The target is the DUF4168 domain-containing protein from Spiribacter.

Target sequence: MSLSLAALMAASMTAGAQSDGGTDFSDDQIDQFVEAQNEVMEIRNEYVQRIESTEDREEAMALEQEGNEMMVEAVEDTGLNVDTYSSIAQAASENPELAERIQSMMD

Starting binder, the first working design: MTDEEIVEREIKIALLGYEKNGNFDAYPKALFIFFLIQDGLSPEVAAEGWERFKERIEELKNQ

Predicted starting complex, target first:
């Protein structure tokens, strides 16, 4: 099955459509998110460069999929599930204080 | 890189996901914005980037 960046967030959106979650996160969850995000950004930066260096559209699409799969694995390696990761990312996109806190904790 | 160059790069990557899936709503807004914030952009500039991506999608639908 093909996975994309949309699949990562779609799983979160589907699972949490009527959920009460998404606004209060423990310090441990934020620590796991920061650890995951450091890895995710490294993976993304590498794959973006590879995608930009190819003119083969199907290769670019395959690289995008590979990057997504590696990012999911990086998130799970911290002990955080993809749903929680996506909820924190969504909260940070809407809450500048949370985004700044996470940014200050990242390397 | 300038903020504008970072935004354009993210739009190009998001368009790959759109073209692969055939669905312009498949790329999550929250992930797009948060990646830009992690690259050092303000939330406001990141939100503008998302709107530009949506405009790019609308242009593709008219071709």
């Amino acid at each position: 099955m093909s996975l994309s960046l949309a699949a990562l967030m779609a799983a979160s959106m589907t699972a949490g459509a009527q959920s009460d979650g998404g606004t209060d996160f423990s310090d441990d969850q934020i620590d796991q998110f920061v650890e995951a995000q450091n890895e995710v950004m490294e993976i993304r930066n590498e794959y973006v460069q590879r995608i930009e260096s190819t003119e083969d559209r199907e290769e670019a699409m395959a690289l995008e999929q590979e990057g997504n799969e590696m990012m999911v694995e990086a998130v799970e390696d911290t002990g955080l599930n993809v749903d929680t990761y996506s909820s924190i990312a969504q909260a940070a996109s809407e809450n500048p204080e949370l985004a700044e806190r996470i940014q200050s904790m990242m390397d | 890189m300038t903020d504008e160059e970072i935004v354009e790069r993210e739009i190009k990557i998001a368009l790959l996901g759109y073209e692969k899936n055939g669905n312009f709503d498949a790329y999550p807004k929250a992930l797009f914005i948060f990646f830009l914030i992690q690259d050092g952009l303000s939330p406001e500039v990141a939100a503008e980037g998302w709107e530009r991506f949506k405009e790019r999608i609308e242009e593709l639908k008219n071709q």

All the structures and binding outcomes described here were computed by a model, and none was measured in the laboratory.

The first mutant carried Phe34Val, in the middle of the binder's helix 2. The modelled interface stayed about as good as before, so the working design was kept. Phe34 had packed against the target's Phe33, Gln37, Ala89, Ala92 and Ile102, whereas Val34 met only Ala89. The binder also shifted, and its Arg9 gained a salt bridge with target Glu52. That gain may have offset the contacts lost by the smaller side chain.

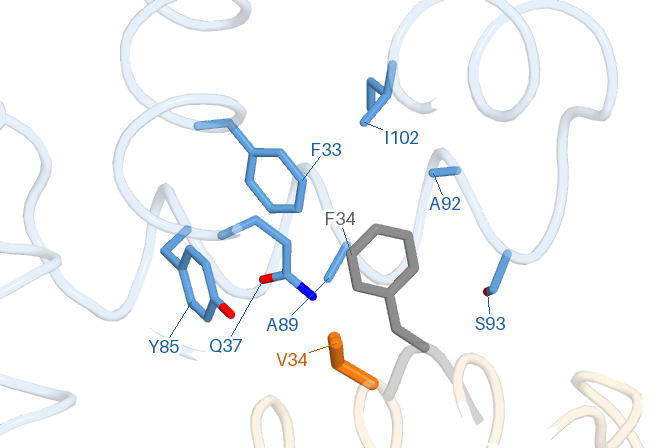
Phe34Val, with the old side chain in gray, the new one in orange and target residues including Phe33, Gln37 and Ala89 in blue. Throughout, dashed lines are the polar contacts of just the one model drawn; a bond that most other predictions lack is treated as absent in the text.

The next edit was Tyr27Phe, near the start of helix 2. It improved the modelled interface, and the mutant became the working design. Tyr27 had made only slight contact with the target's Leu5 and Ala6. After a shift in the pose, Phe27 lay among target residues Met71, Val72, Val75, Val82 and Tyr85, and its backbone hydrogen-bonded to Ser86. Without the polar hydroxyl, the ring is probably better suited to such greasy company.

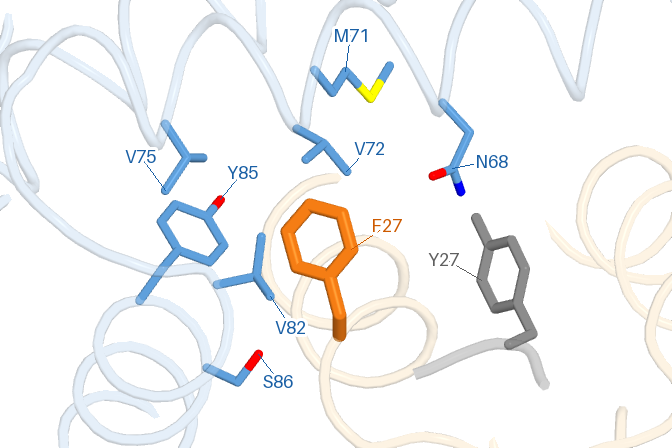
Tyr27Phe, with the old binder laid onto the new pose, beside target residues Met71, Val72, Val75, Val82, Tyr85 and Ser86.

Position 34 was then edited again, this time as Phe34Met. The modelled interface improved by a large margin, and this mutant was carried forward. Met34 kept the contacts with target Phe33 and Gln37 on one side and Ala89 on the other, giving up only Ala92. Nearby, the binder's Lys29 gained a hydrogen bond to target Gln90, and Ile33 now packed against Ser93. Methionine's long, flexible chain may suit this spot, though the contacts alone don't explain so large a gain.

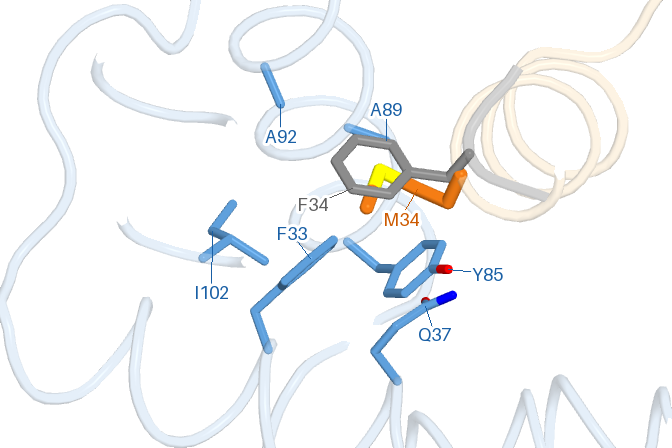
Phe34Met beside target residues Phe33, Gln37, Ala89 and Ala92.

Pro43Leu changed a residue at the start of the binder's helix 3. The modelled interface deteriorated, and the working design stayed as it was. Both Pro43 and Leu43 packed against target Ser93, so the direct contact survived. What disappeared lay on helix 2: Lys29's hydrogen bond to Gln90, Ile33's packing on Ser93, and the hydrogen bond from Ile37's backbone to Gln103. The bulkier, more flexible leucine may have disturbed how the neighbouring helix sat.

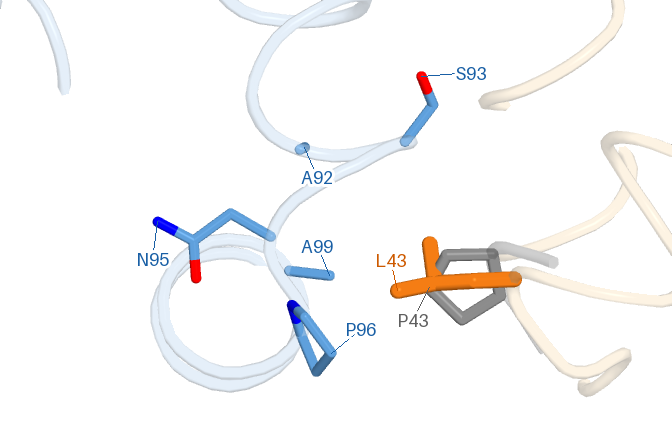
Pro43Leu beside target residues Ala92, Ser93 and Ala99.

Gln38Lys came next, toward the end of helix 2. With it the modelled interface became worse, and the edit was dropped. Gln38 had packed against the target's Met41 and Met106, while Lys38 touched only Met41. The mutant also lost the same helix 2 contacts with Gln90, Ser93 and Gln103 as the leucine mutant had. A positive charge is probably a poor partner for methionine side chains.

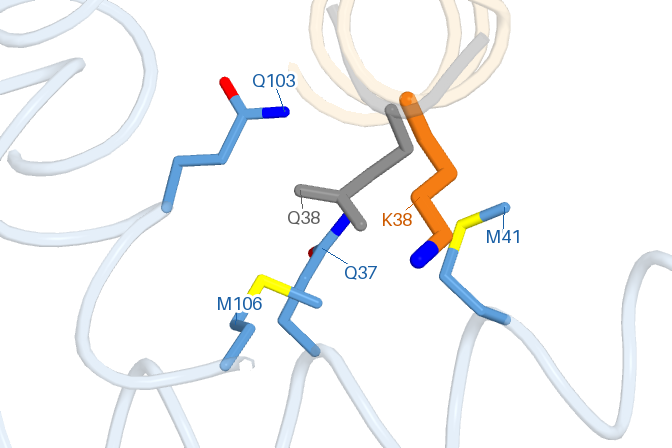
Gln38Lys beside target residues Gln37, Met41, Gln103 and Met106.

Phe35Asp replaced a large aromatic residue on helix 2 with a small, charged one. The modelled interface came out roughly level, and the working design was not replaced. Phe35 had packed on target residues Val40, Met41, Arg44 and Met71. Asp35 kept only Arg44, but formed a salt bridge with it. The attraction between opposite charges may have made up for the lost greasy packing.

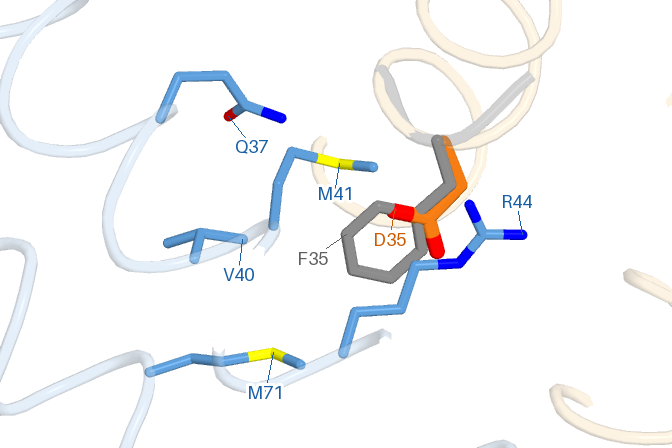
Phe35Asp beside target residues Val40, Met41, Arg44 and Met71.

The following mutant combined Ala30Val/Asp39Asn, both on helix 2. The modelled interface deteriorated severely, and neither edit was kept. Ala30 had packed on target Tyr85 and Ser86, while Val30 moved to Ala89 as the pose shifted. Asp39 had held a salt bridge with target Arg44, and Asn39 had no steady target contact. Neutral asparagine cannot replace that charge pairing, which may be part of the cause, but the two edits were never separated.

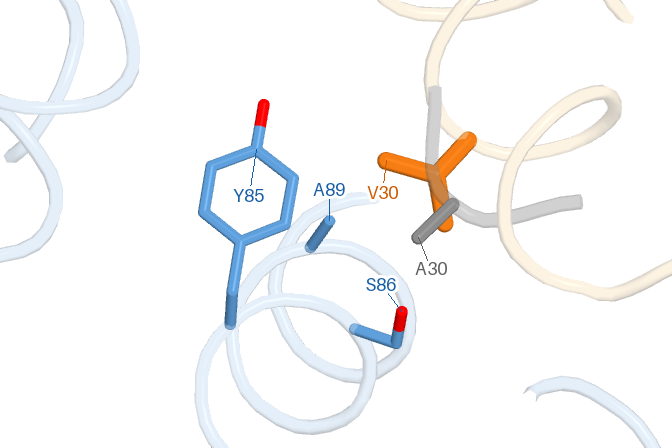
Ala30Val beside target residues Tyr85, Ser86 and Ala89.

Phe35Leu/Gln38Ala shortened two helix 2 side chains at once. This mutant's modelled interface was far worse, so the working design stood. Leu35 kept target Met41 and Arg44 but lost Val40 and Met71, and Ala38 kept Met41 but lost Met106. Smaller side chains probably filled this region less well. How much each edit contributed can't be told from the pair.

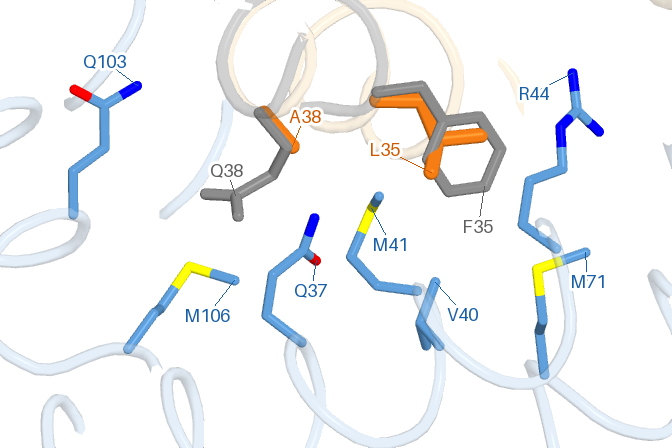
Phe35Leu/Gln38Ala beside target residues Val40, Met41, Arg44, Met71 and Met106.

Ile33Lys put a charged residue in place of a greasy one on helix 2. The result was a much poorer modelled interface, and the edit was rejected. Lys33 still packed on target Ser93, as Ile33 had, but the pose shifted and Lys29 lost its hydrogen bond to Gln90. A likely reason is that a charge is costly to bury where an aliphatic side chain had been.

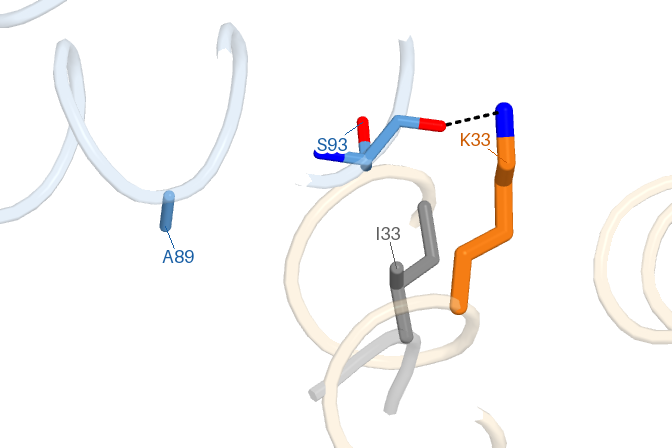
Ile33Lys beside target residues Ala89 and Ser93.

Gln38Ala/Arg56Lys paired an edit on helix 2 with one on helix 3. Again the modelled interface deteriorated greatly, and the working design was retained. Ala38 still reached target Met41 and Met106, and neither Arg56 nor Lys56 had a steady target contact. The damage appeared elsewhere: the pose shifted, and Leu16 on helix 1 lost its packing on Ala60, Met61 and Glu64. The local contacts don't show which edit was responsible.

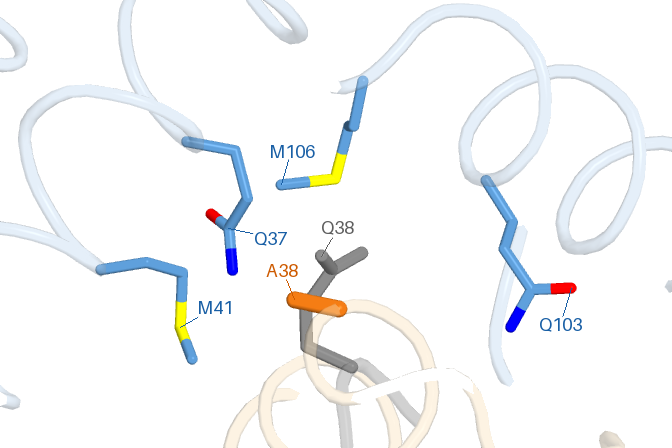
Gln38Ala beside target residues Gln37, Met41, Gln103 and Met106.

Pro28Gln/Ala47Glu altered the start of helix 2 and a position on helix 3. The modelled interface improved, and this mutant became the working design. Neither original residue had a steady contact with the target. Gln28 made a hydrogen bond to target Asn68, while Glu47 hydrogen-bonded to Gln90 and Ser93 and also packed on Ser93. Ile33's packing on Ser93 was lost. Polar side chains probably suit these polar target residues, but the pair doesn't reveal which edit mattered more.

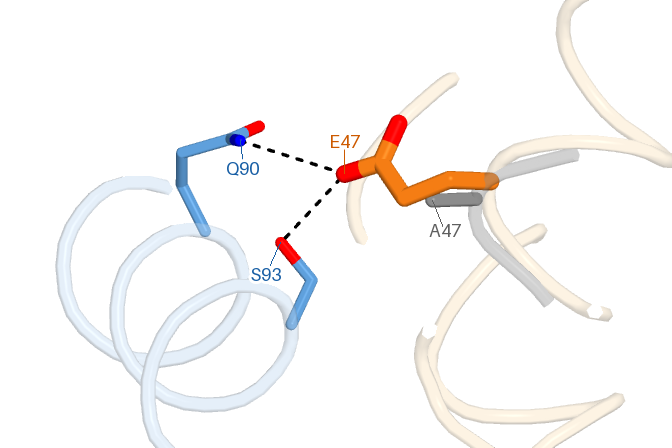
Ala47Glu beside target residues Gln90 and Ser93.

Glu19Met swapped a charged helix 1 residue for a greasy one. The modelled interface was essentially unchanged, and the working design stayed in place. Glu19 had formed a salt bridge with target Arg57, and Met19 made only a light contact with Met61. Evidently the model gave that salt bridge little weight, perhaps because methionine's greasy character offset its loss.

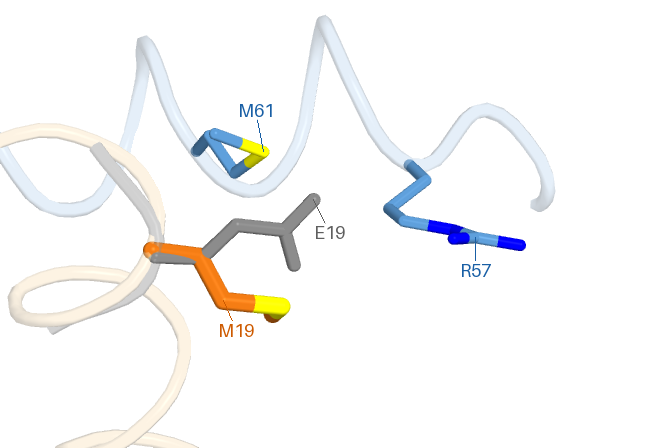
Glu19Met beside target residues Arg57 and Met61.

Pro43Lys returned to the start of helix 3. Its modelled interface was far worse, and the edit was not kept. Lys43 still packed on target Ser93, and its side chain added a hydrogen bond to that residue's backbone. In exchange, the hydrogen bonds from Lys29 and Glu47 to Gln90 were lost, as was the one from Ile37's backbone to Gln103. The new bond probably didn't repay the disruption around it.

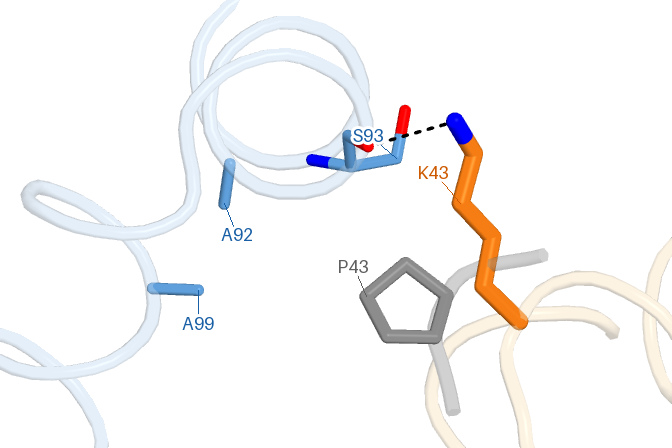
Pro43Lys beside target residues Ala92, Ser93 and Ala99.

Leu16Trp enlarged a greasy residue on helix 1. The modelled interface neither gained nor lost appreciably, so the working design remained. Leu16 had packed on target residues Ile51, Arg57, Ala60, Met61 and Glu64, and Trp16 kept all of these except Ile51. The extra aromatic bulk probably brought no advantage because it reached nothing new.

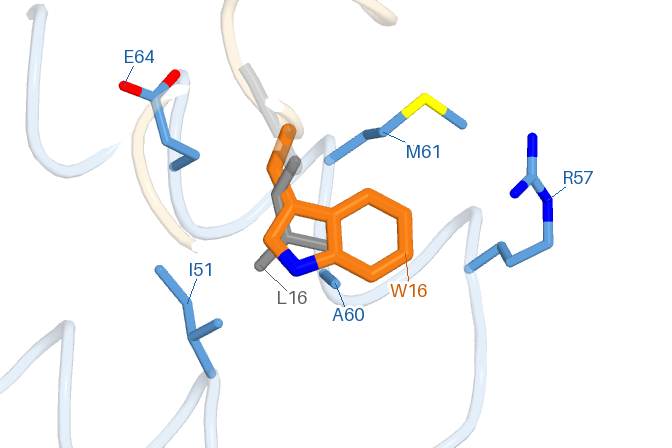
Leu16Trp beside target residues Ile51, Arg57, Ala60, Met61 and Glu64.

Ile13Met changed another greasy residue on helix 1. The modelled interface held steady, and the edit was not carried forward. Ile13 had packed on target Val48, and Met13 did the same while also reaching Ile51. One greasy side chain had replaced another, which may be why so little changed.

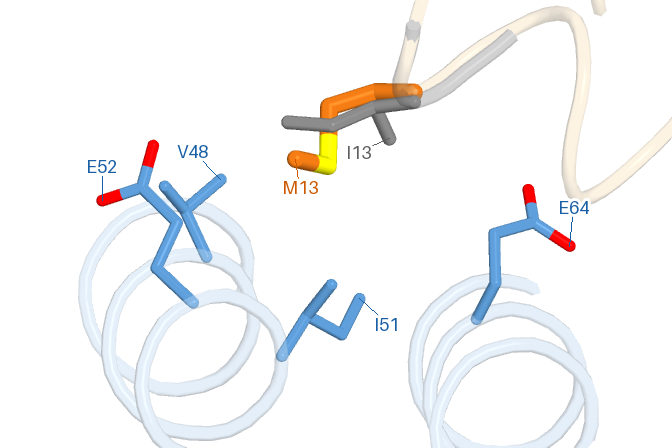
Ile13Met beside target residues Val48 and Ile51.

Ala26Ile added bulk at the beginning of helix 2. There was no clear change in the modelled interface, and the working design was kept. Ala26 had only grazed target Ser86, whereas Ile26 packed on both Met9 and Ser86. Gln38 also gained a hydrogen bond to Gln103. The contacts don't explain why these additions brought no benefit.

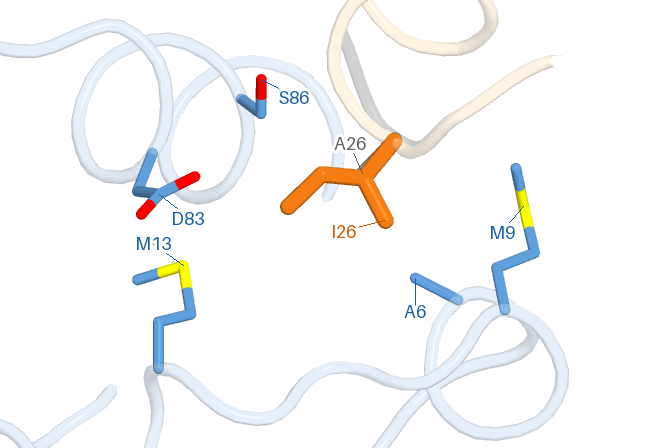
Ala26Ile beside target residues Met9 and Ser86.

Glu19Met/Lys20Arg changed two neighbours on helix 1. The modelled interface was again about even with that of the working design, which stayed. Met19 packed on target Arg57 in place of Glu19's salt bridge, and Arg20 kept Lys20's packing on Met61 and Gln65. Arginine and lysine are both long and positively charged, so the second edit may have been a near-neutral exchange.

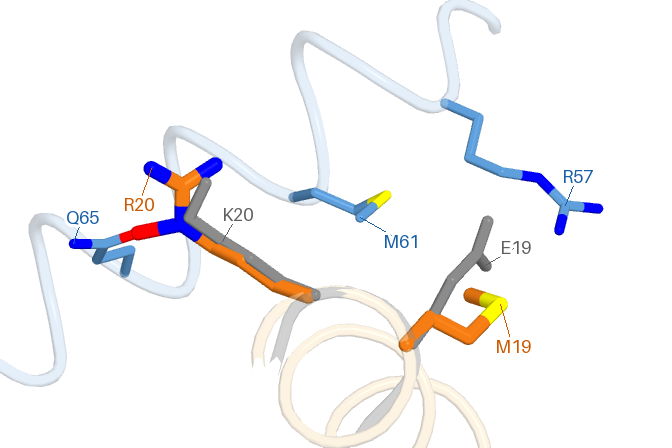
Glu19Met/Lys20Arg beside target residues Arg57, Met61 and Gln65.

Phe27Ile/Pro43Ser joined an edit on helix 2 to one on helix 3. The modelled interface deteriorated, and both edits were dropped. Ile27 kept target Val82 and Tyr85 and its backbone hydrogen-bonded to Ser86, but it lost Met71, Val72 and Val75. Ser43 still packed on Ser93. Isoleucine is smaller than phenylalanine and has no ring, so it may have filled the greasy site less fully, though the serine could also have contributed.

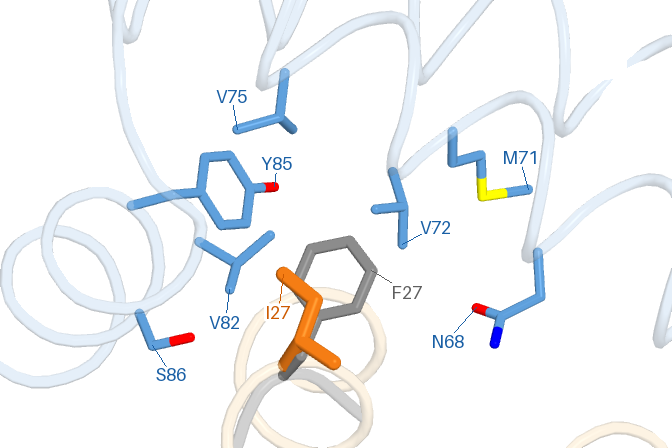
Phe27Ile beside target residues Met71, Val72, Val75, Val82, Tyr85 and Ser86.

Phe35Met tried a flexible greasy side chain on helix 2. The modelled interface became worse, and the working design was left unchanged. Met35 kept the packing on target Met41 and Arg44 but lost Val40 and Met71. Methionine lacks phenylalanine's broad ring, and here it brought no charge to pair with Arg44 in compensation, which may be why it fell short.

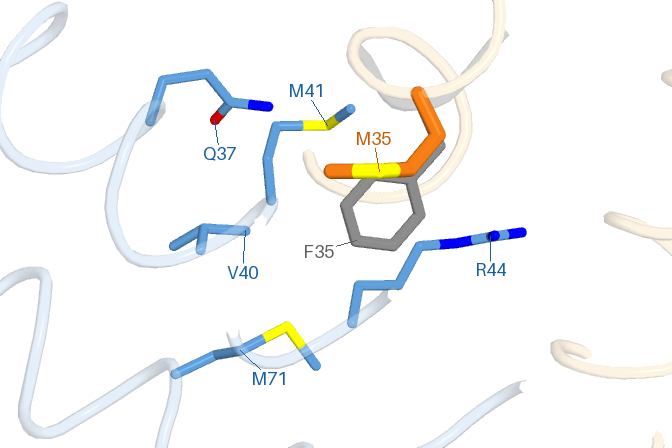
Phe35Met beside target residues Val40, Met41, Arg44 and Met71.

The best design overall was therefore the Pro28Gln/Ala47Glu mutant, which also carried Tyr27Phe and Phe34Met from earlier rounds. Its modelled interface was far better than that of the starting binder.

Final binder: MTDEEIVEREIKIALLGYEKNGNFDAFQKALFIMFLIQDGLSPEVAEEGWERFKERIEELKNQ

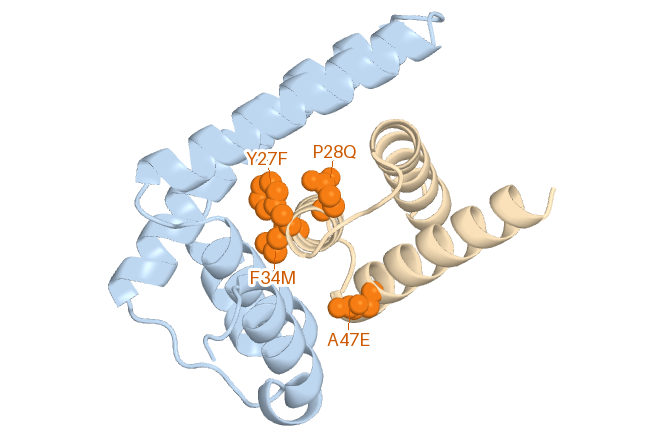
The whole final complex, with the target in pale blue, the binder in pale orange and the side chains that differ from the start as orange spheres.

The predictions favor a binder whose helix 2 carries most of the interface. Position 27 wants a greasy aromatic side chain: phenylalanine sits among the target's Met71, Val72, Val75, Val82 and Tyr85, where tyrosine did less well. Isoleucine also looked poorer, but only alongside another edit. Position 34 favors methionine over phenylalanine, between the target's Phe33 and Gln37 and its Ala89.

Near the target's Arg44, position 35 accepts either phenylalanine, which packs broadly, or aspartate, which pairs with the charge. Methionine was worse there, and leucine fared badly in a pair. Keeping Asp39 is prudent, since its only replacement came in a mutant that did much worse, though alongside Ala30Val.

Position 38 is best left as glutamine: lysine was worse, and alanine appeared only in pairs that did far worse. Position 33 should stay greasy rather than take a lysine. On helix 3, proline at position 43 is worth keeping, as leucine was worse and lysine much worse; serine was tried only in a pair. Polar side chains at positions 28 and 47, able to hydrogen-bond with the target's Asn68, Gln90 and Ser93, helped as a pair.

Helix 1 is more forgiving. Positions 13 and 16 tolerated other greasy side chains, and position 19 didn't need its charge. The main things to avoid are a lysine at positions 33, 38 or 43, and trusting a new contact by itself: several edits gained one while the modelled interface stood still or deteriorated.